Design review of a minibinder against RelE

The target was the addiction module toxin RelE from Clostridia.

Target sequence: MKAEEWTVKFLPEALNDLLKLDRSAQKRILAAVLKLKKDPIGYGKNLGNKLGLNLSKLYKITLLSGYRIVYSVEETEVLVCIIAVGKREKERVYKNAAKRIEEFRKKNHCRTK

Starting binder sequence: QKSPFSLSNIFVDNVLPQIPVIEKGKLKERQYRRLEREYYRVVFREALSSGFSREEARRIARRALRAFIKLVRQLRAAGSGSLISLDEFLSQ

The predicted pose of the binder on its target:
């Protein structure tokens, strides 16, 4: 039985993160995202409650160049949602991800916490 | 000599730089058609260069063009807060 690939989508803010980077970084990041289509849980690391932030539903992968890709895995939809892209500098990427997922969930309210 | 075909690399080199302009909605329709033609040509040439037959290269380029048209629609409507799909550019 062959598993289907995951669909990947970007928050608009995550796409903007990517657009700010040089071409080499963009290519490396998109190559890493391609791997997520096959096994987003296996390739990633669950973030948990880092820095007092509730990141328990988020995953990351870290590239050799120091870039982080933060994403959610929506199993029902077989969907990987890219939330933030950036370097770890002062935990900025994780703080951005926490804010963006909170705002995204508010916009799509009518859901349980 | 021959580089492996990489749709994602072609996307980075030829599509990503255009996204900010597309999102601002400042292009005329003939400029969109020009971007479409140029993207098709690049994908077609890269596919041929990588060893695909002419027929396969046309099929690959047409699929890439449909993905580009879909992406442009998403970007022009970005004020809706919708998620942006790059999925068709990430498959080999």
């Amino acid at each position: 039985m062959k598993a289907e690939e995951w669909t990947v989508k970007f928050l608009p803010e995550a796409l903007n993160d990517l657009l700010k980077l040089d071409r080499s970084a963009q290519k490396r990041i998109l190559a890493a995202v391609l791997k997520l289509k096959k096994d987003p849980i296996g390739y990633g690391k669950n973030l948990g409650n880092k820095l007092g932030l509730n990141l328990s539903k988020l995953y990351k992968i870290t590239l050799l160049s120091g870039y982080r890709i933060v994403y959610s895995v929506e199993e029902t939809e077989v969907l990987v949602c890219i939330i933030a892209v950036g370097k770890r500098e002062k935990e900025r990427v994780y703080k951005n991800a926490a804010k963006r997922i909170e705002e995204f969930r508010k916009k799509n309210h009518c859901r349980t916490k | 000599q021959k580089s492996p075909f990489s749709l994602s690399n072609i996307f980075v080199d030829n599509v990503l730089p255009q996204i900010p302009v597309i999102e601002k909605g400042k292009l005329k329709e003939r400029q969109y058609r020009r971007l479409e033609r140029e993207y098709y040509r690049v994908v077609f040439r890269e596919a041929l260069s990588s060893g695909f037959s002419r027929e396969e290269a046309r099929r690959i380029a047409r699929r890439a063009l449909r993905a580009f048209i879909k992406l442009v629609r998403q970007l022009r409507a970005a004020g809706s807060g919708s998620l942006i799909s790059l999925d068709e550019f990430l498959s080999q």

All structures and outcomes here were computed, and none was measured in an experiment.

In the first candidate, with Q74→E, I84→A and S91→N, the predicted interaction with the target was weakened. In the binder's C-terminal loop, I84 made a backbone hydrogen bond with target F10 and rested against target L15. Alanine kept the bond but lost the packing, a plausible cause, since binder positions 74 and 91 had little or no target contact.

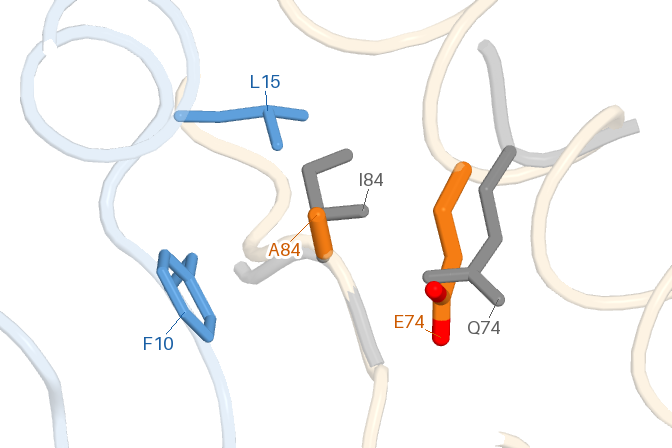
I84→A and Q74→E with target F10 and L15, showing old side chains in gray, new ones in orange and target residues in blue. The close-ups each come from a single predicted structure, whose polar contacts are dashed; the text follows the consensus of the predictions, so the two can differ.

The D13→M, I84→V and L86→Y form was predicted to grip the target far less tightly than the parent sequence. Methionine could not replace the salt bridges from D13, in binder helix 1, to target R23 and K27. The loop mutations altered side chains lying against target L15 and F10. No reliable binding geometry emerged to separate these effects.

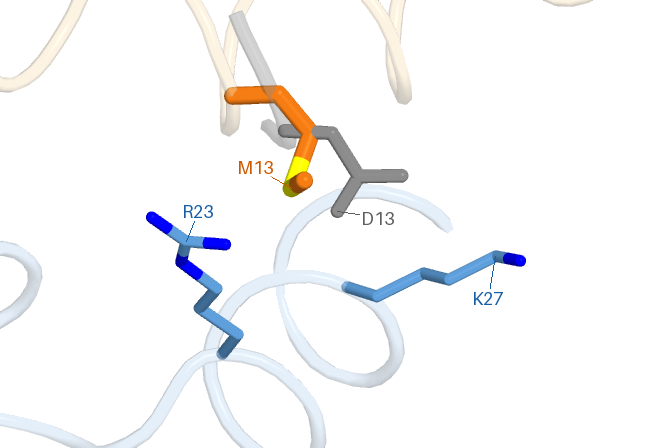
D13→M with target R23 and K27.

With D13→Q, L90→G and S91→L, predicted affinity diminished greatly. Both salt bridges disappeared, as did the packing of binder L90 against target V8, L30 and V33. The new L91 reached target L30 and L34, but this neighbouring hydrophobic contact apparently could not compensate.

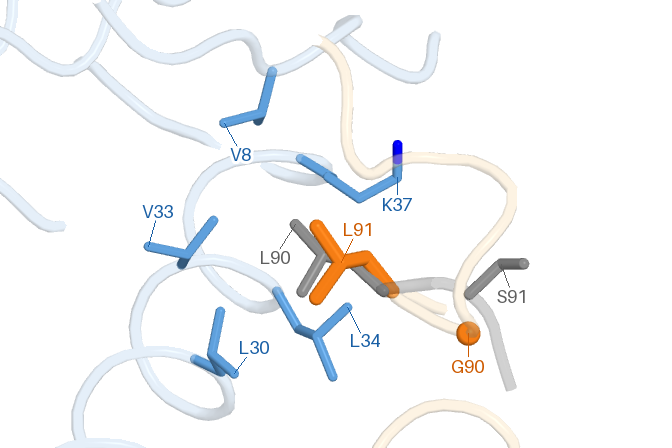
L90→G and S91→L with target V8, L30, V33 and L34.

When P17→L and I19→V were introduced into helix 1, modelled binding weakened. Binder position 17 only grazed target R23 either way. Binder I19 had spanned target L15 and L19, whereas the shorter valine held only L19, suggesting that reach mattered here.

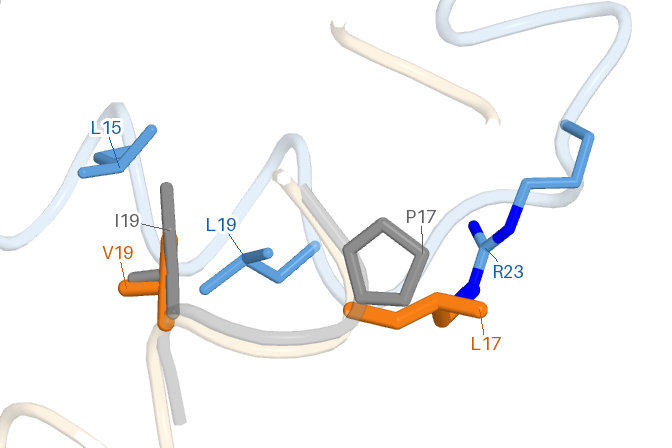
I19→V and P17→L with target L15, L19 and R23.

The G81→Y and D87→I candidate's computed affinity appeared far lower than that of the parent sequence, and it could not be placed with confidence. In the binder's loop, G81 had been peripheral, but D87 had hydrogen-bonded to the target V8 backbone and paired with target K37. A nonpolar side chain probably suited that polar site poorly.

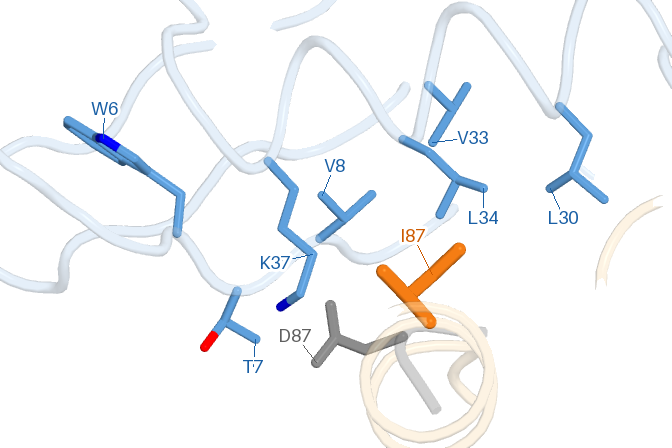
D87→I with target T7, V8 and K37.

With N9→A and I19→P included, the binder was expected to underperform the parent sequence by a wide margin. Binder N9 had lain against target K27, and binder I19 against target L15 and L19. Proline lacks a backbone amide hydrogen and may have distorted helix 1, although the complex was too uncertain to show this.

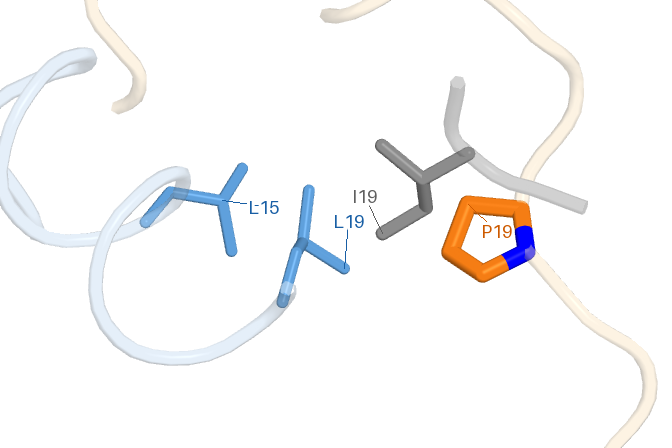
I19→P with target L15 and L19.

In the I84→E and Q92→M candidate, the predicted interaction was greatly weakened, leaving no dependable placement. The binder's terminal Q92 had only brushed target L34, so the likelier cause was the charge at binder position 84, where isoleucine had met the hydrophobic target L15.

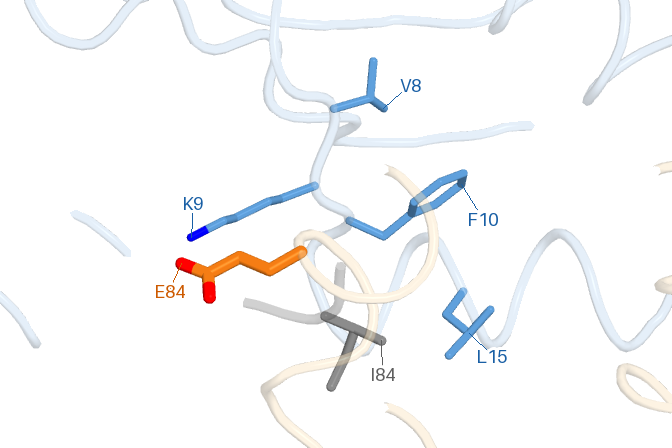
I84→E with target F10 and L15.

The V15→G and E23→M form gripped the target far less tightly in the prediction. The binder shifted, its M23 meeting target P12 and its Q18 bonding to target N16, while its N9, F11 and V12 lost packing against target K27, L30 and R23, respectively. Binder V15 had made no lasting contact, so glycine may have loosened helix 1, or methionine may have drawn it out of place.

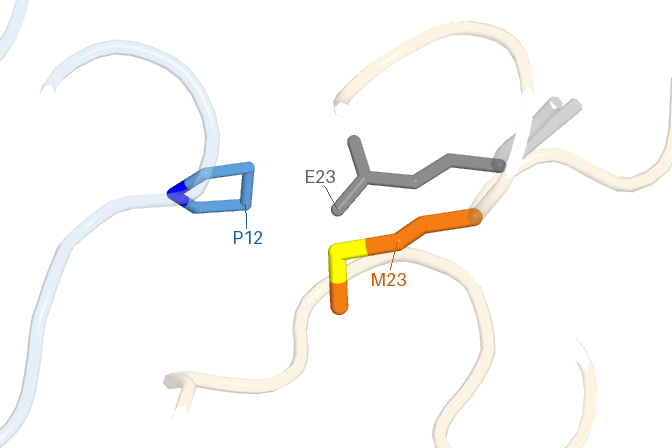
E23→M with target P12.

With P20→K, K70→R and S85→D, predicted affinity improved, and this candidate became the parent sequence. In helix 1, P20 had scarcely reached target L19, while lysine packed against it and hydrogen-bonded to target N16. Binder D85 stayed against target K9, plausibly adding charge attraction, and binder I84 gained contact with target P12. Position 70, in binder helix 3, remained off the interface. No mutation could be credited alone.

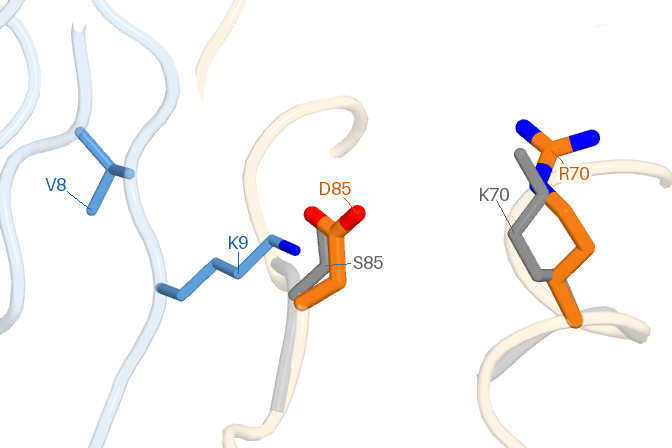
S85→D and K70→R with target V8 and K9.

When D13→Q, I84→D and L90→A were introduced, modelled binding weakened sharply and no trustworthy complex formed. The mutations removed the charge facing target R23 and K27, put an acid where isoleucine had met target P12 and L15, and shortened the side chain on target V8 and L30. Any of these could have contributed.

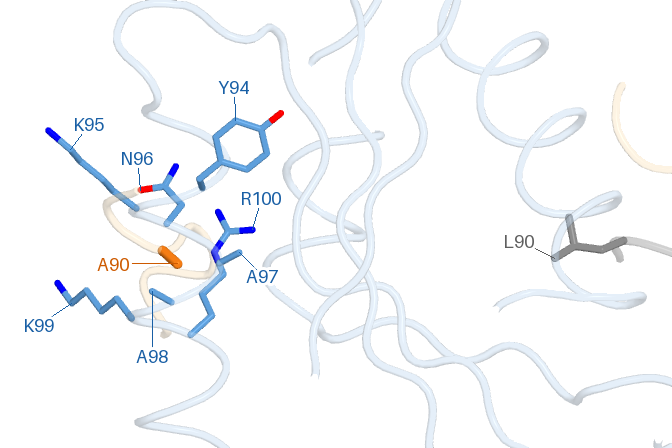
L90→A with target residues Y94 through R100.

The D87→T and S91→E candidate's computed affinity appeared higher, and both mutations were carried forward. Threonine gave up the salt bridge to target K37 but packed against that lysine and bonded to it through the backbone. It kept the hydrogen bond to the target V8 backbone, and binder L86 and T87 both gained backbone-to-backbone bonds with V8. Threonine favors extended conformations, which may have helped the loop pair with this target strand. Binder E91 only skimmed target L34 and K37, though its effect was not isolated.

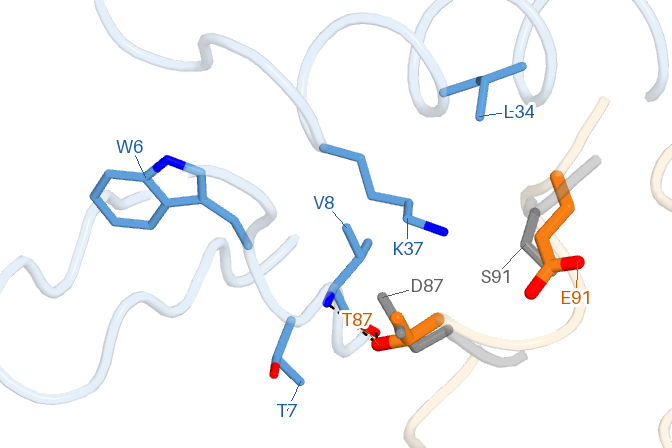
D87→T and S91→E with target T7, V8, L34 and K37.

With L86→I and L90→I included, the binder was expected to underperform the new parent sequence. Binder I86 kept leucine's contacts with target V8 and F10. Binder I90 packed against target L30 and K37 but lost V8 and V33, suggesting that branching nearer the backbone fitted this patch less well.

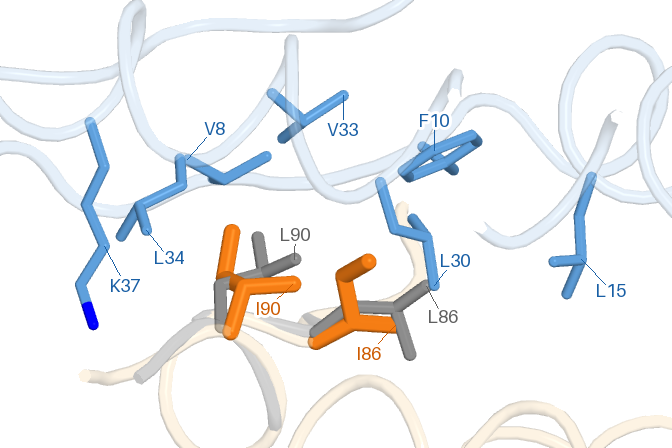
L90→I and L86→I with target V8, F10, L30, V33 and K37.

In the F52→K and S80→P candidate, the predicted interaction was preserved, and the parent sequence was kept. Binder position 52 lay in a loop outside the interface. Binder P80 settled against target K107 while binder L83 lost contact with target C81, possibly an even trade.

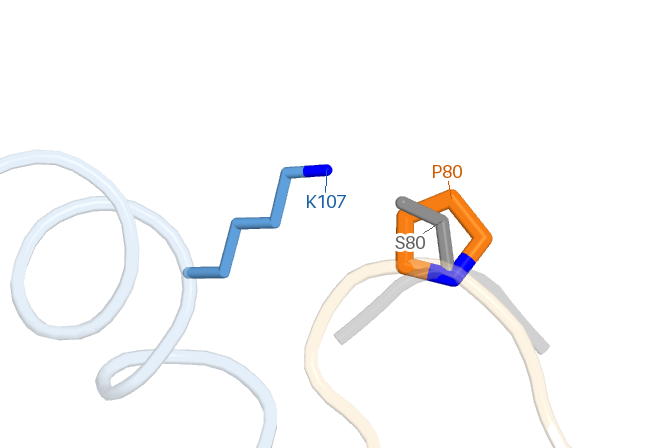
S80→P with target K107.

The S80→P and Q92→D form was predicted to grip the target about as tightly, and was not adopted. Proline again met target K107, with no evident benefit, and aspartate lay against target L34 as glutamine had.

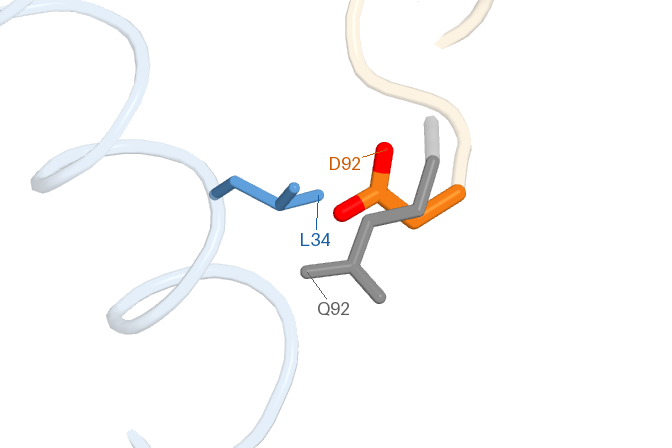
Q92→D with target L34.

With V21→D and Q92→D, predicted affinity was retained, leaving the parent sequence unchanged. Position 21 in binder helix 1 made no stable target contact, and binder D92 now only brushed target L34 and K38. Packing by the last residue therefore seemed dispensable.

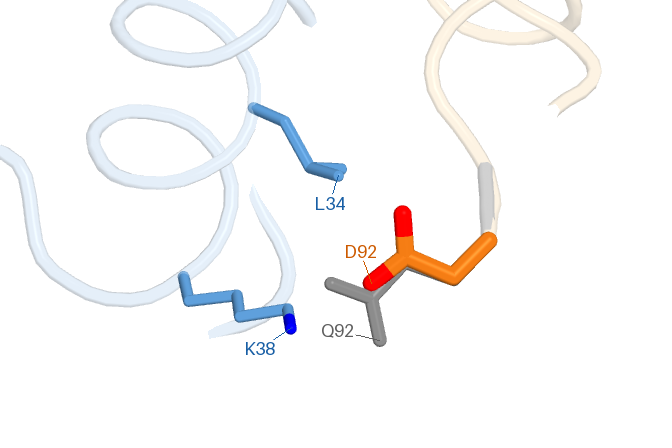
Q92→D with target L34 and K38.

When L16→P and T87→I were introduced, modelled binding weakened greatly and the binder's position became uncertain. Binder L16 had covered target L18, L19 and Q26, and proline probably disturbed both that packing and the helix. Isoleucine kept threonine's branching but lacked its hydrogen-bonding hydroxyl. Either change might have sufficed.

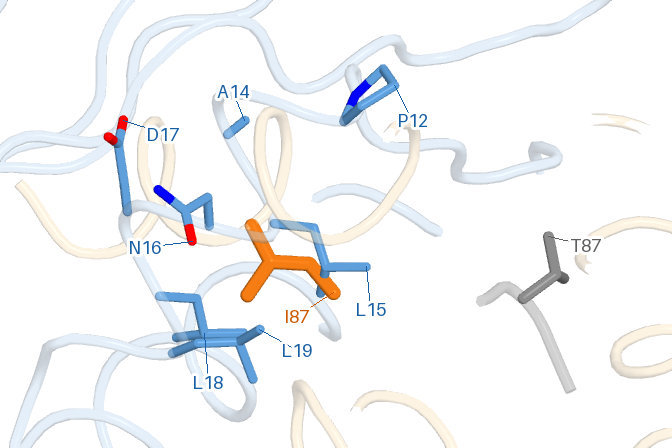
T87→I with target P12, L15, L18 and L19.

The D85→G, L86→M and E91→R candidate's computed affinity appeared lower. Methionine maintained contact with target V8 and F10, but glycine largely let go of target K9. Arginine formed a salt bridge with target E5 while bringing positive charge close to target K37, and binder T87 lost its bond to K37 and its packing against target T7. Repulsion and a more flexible loop were both plausible causes.

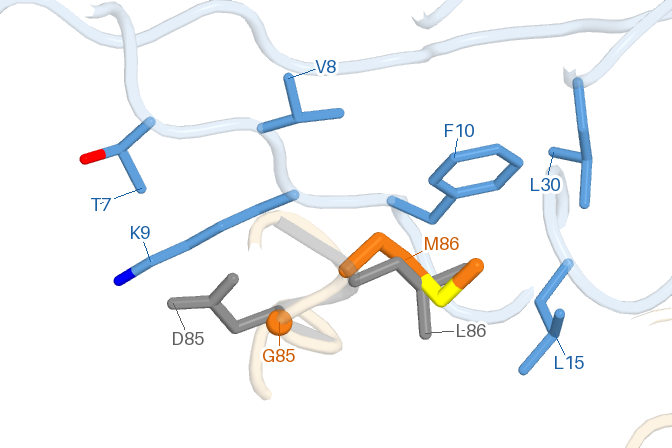
L86→M and D85→G with target V8, K9 and F10.

With F52→L, D85→S and T87→D included, the binder was expected to fall behind the parent sequence. Binder position 52 still lay outside the interface, and the other mutations restored starting residues. Serine stayed against target K9 and the salt bridge to target K37 returned, but binder positions 86 and 87 lost their backbone pairing with target V8. Helix 1 also shed some packing. This suggested that the pairing was worth more than the salt bridge, although losing the charge at binder position 85 may also have mattered.

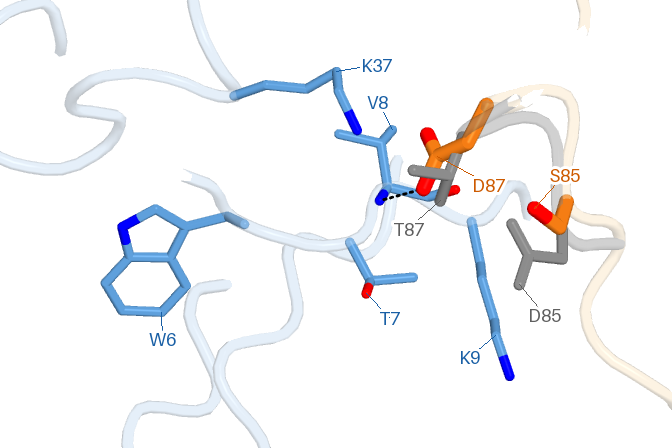
T87→D and D85→S with target T7, V8, K9 and K37.

The best design overall carried P20→K, K70→R, S85→D, D87→T and S91→E. It was predicted to bind better than the starting design, and its interface was modelled with confidence.

Final binder sequence: QKSPFSLSNIFVDNVLPQIKVIEKGKLKERQYRRLEREYYRVVFREALSSGFSREEARRIARRALRAFIRLVRQLRAAGSGSLIDLTEFLEQ

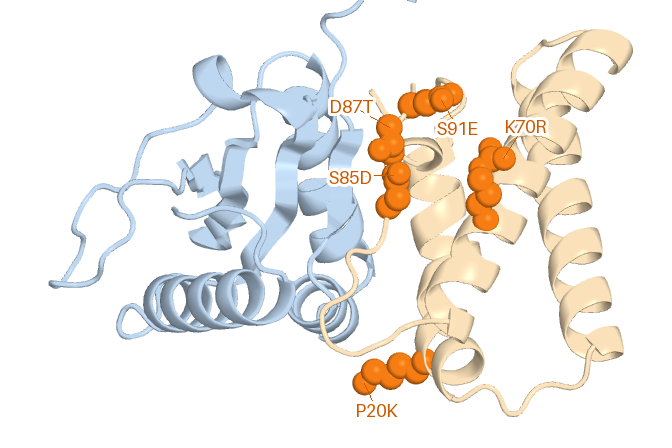
The final complex, with the target in pale blue, the binder in pale orange and side chains that differ from the start as orange spheres.

The predictions favored a binder that held RelE with both a helix and an extended loop, though mutations always came in groups and individual preferences were inferred. On binder helix 1, they favored an acidic D13 facing target R23 and K27, and hydrophobic F11, V12, L16 and I19 along the target surface from L15 to L30. Binder K20 added packing against target L19.

In the binder's loop, they favored hydrophobic L83 against target L11, C81 and F104, isoleucine at 84 against target L15, and leucine at 86 against target F10. Aspartate at binder position 85 suited target K9, threonine at 87 accompanied backbone pairing with target V8, and leucine at 90 fitted target V8, L30 and V33. Binder positions 21, 52, 80 and 92 tolerated some change. The predictions argued against proline at binder positions 16 or 19, glycine at 15, loss of the charge at 13, smaller side chains at 19, 84 or 90, acids at 84, isoleucine at 87 or 90, and positive charge beside target K37.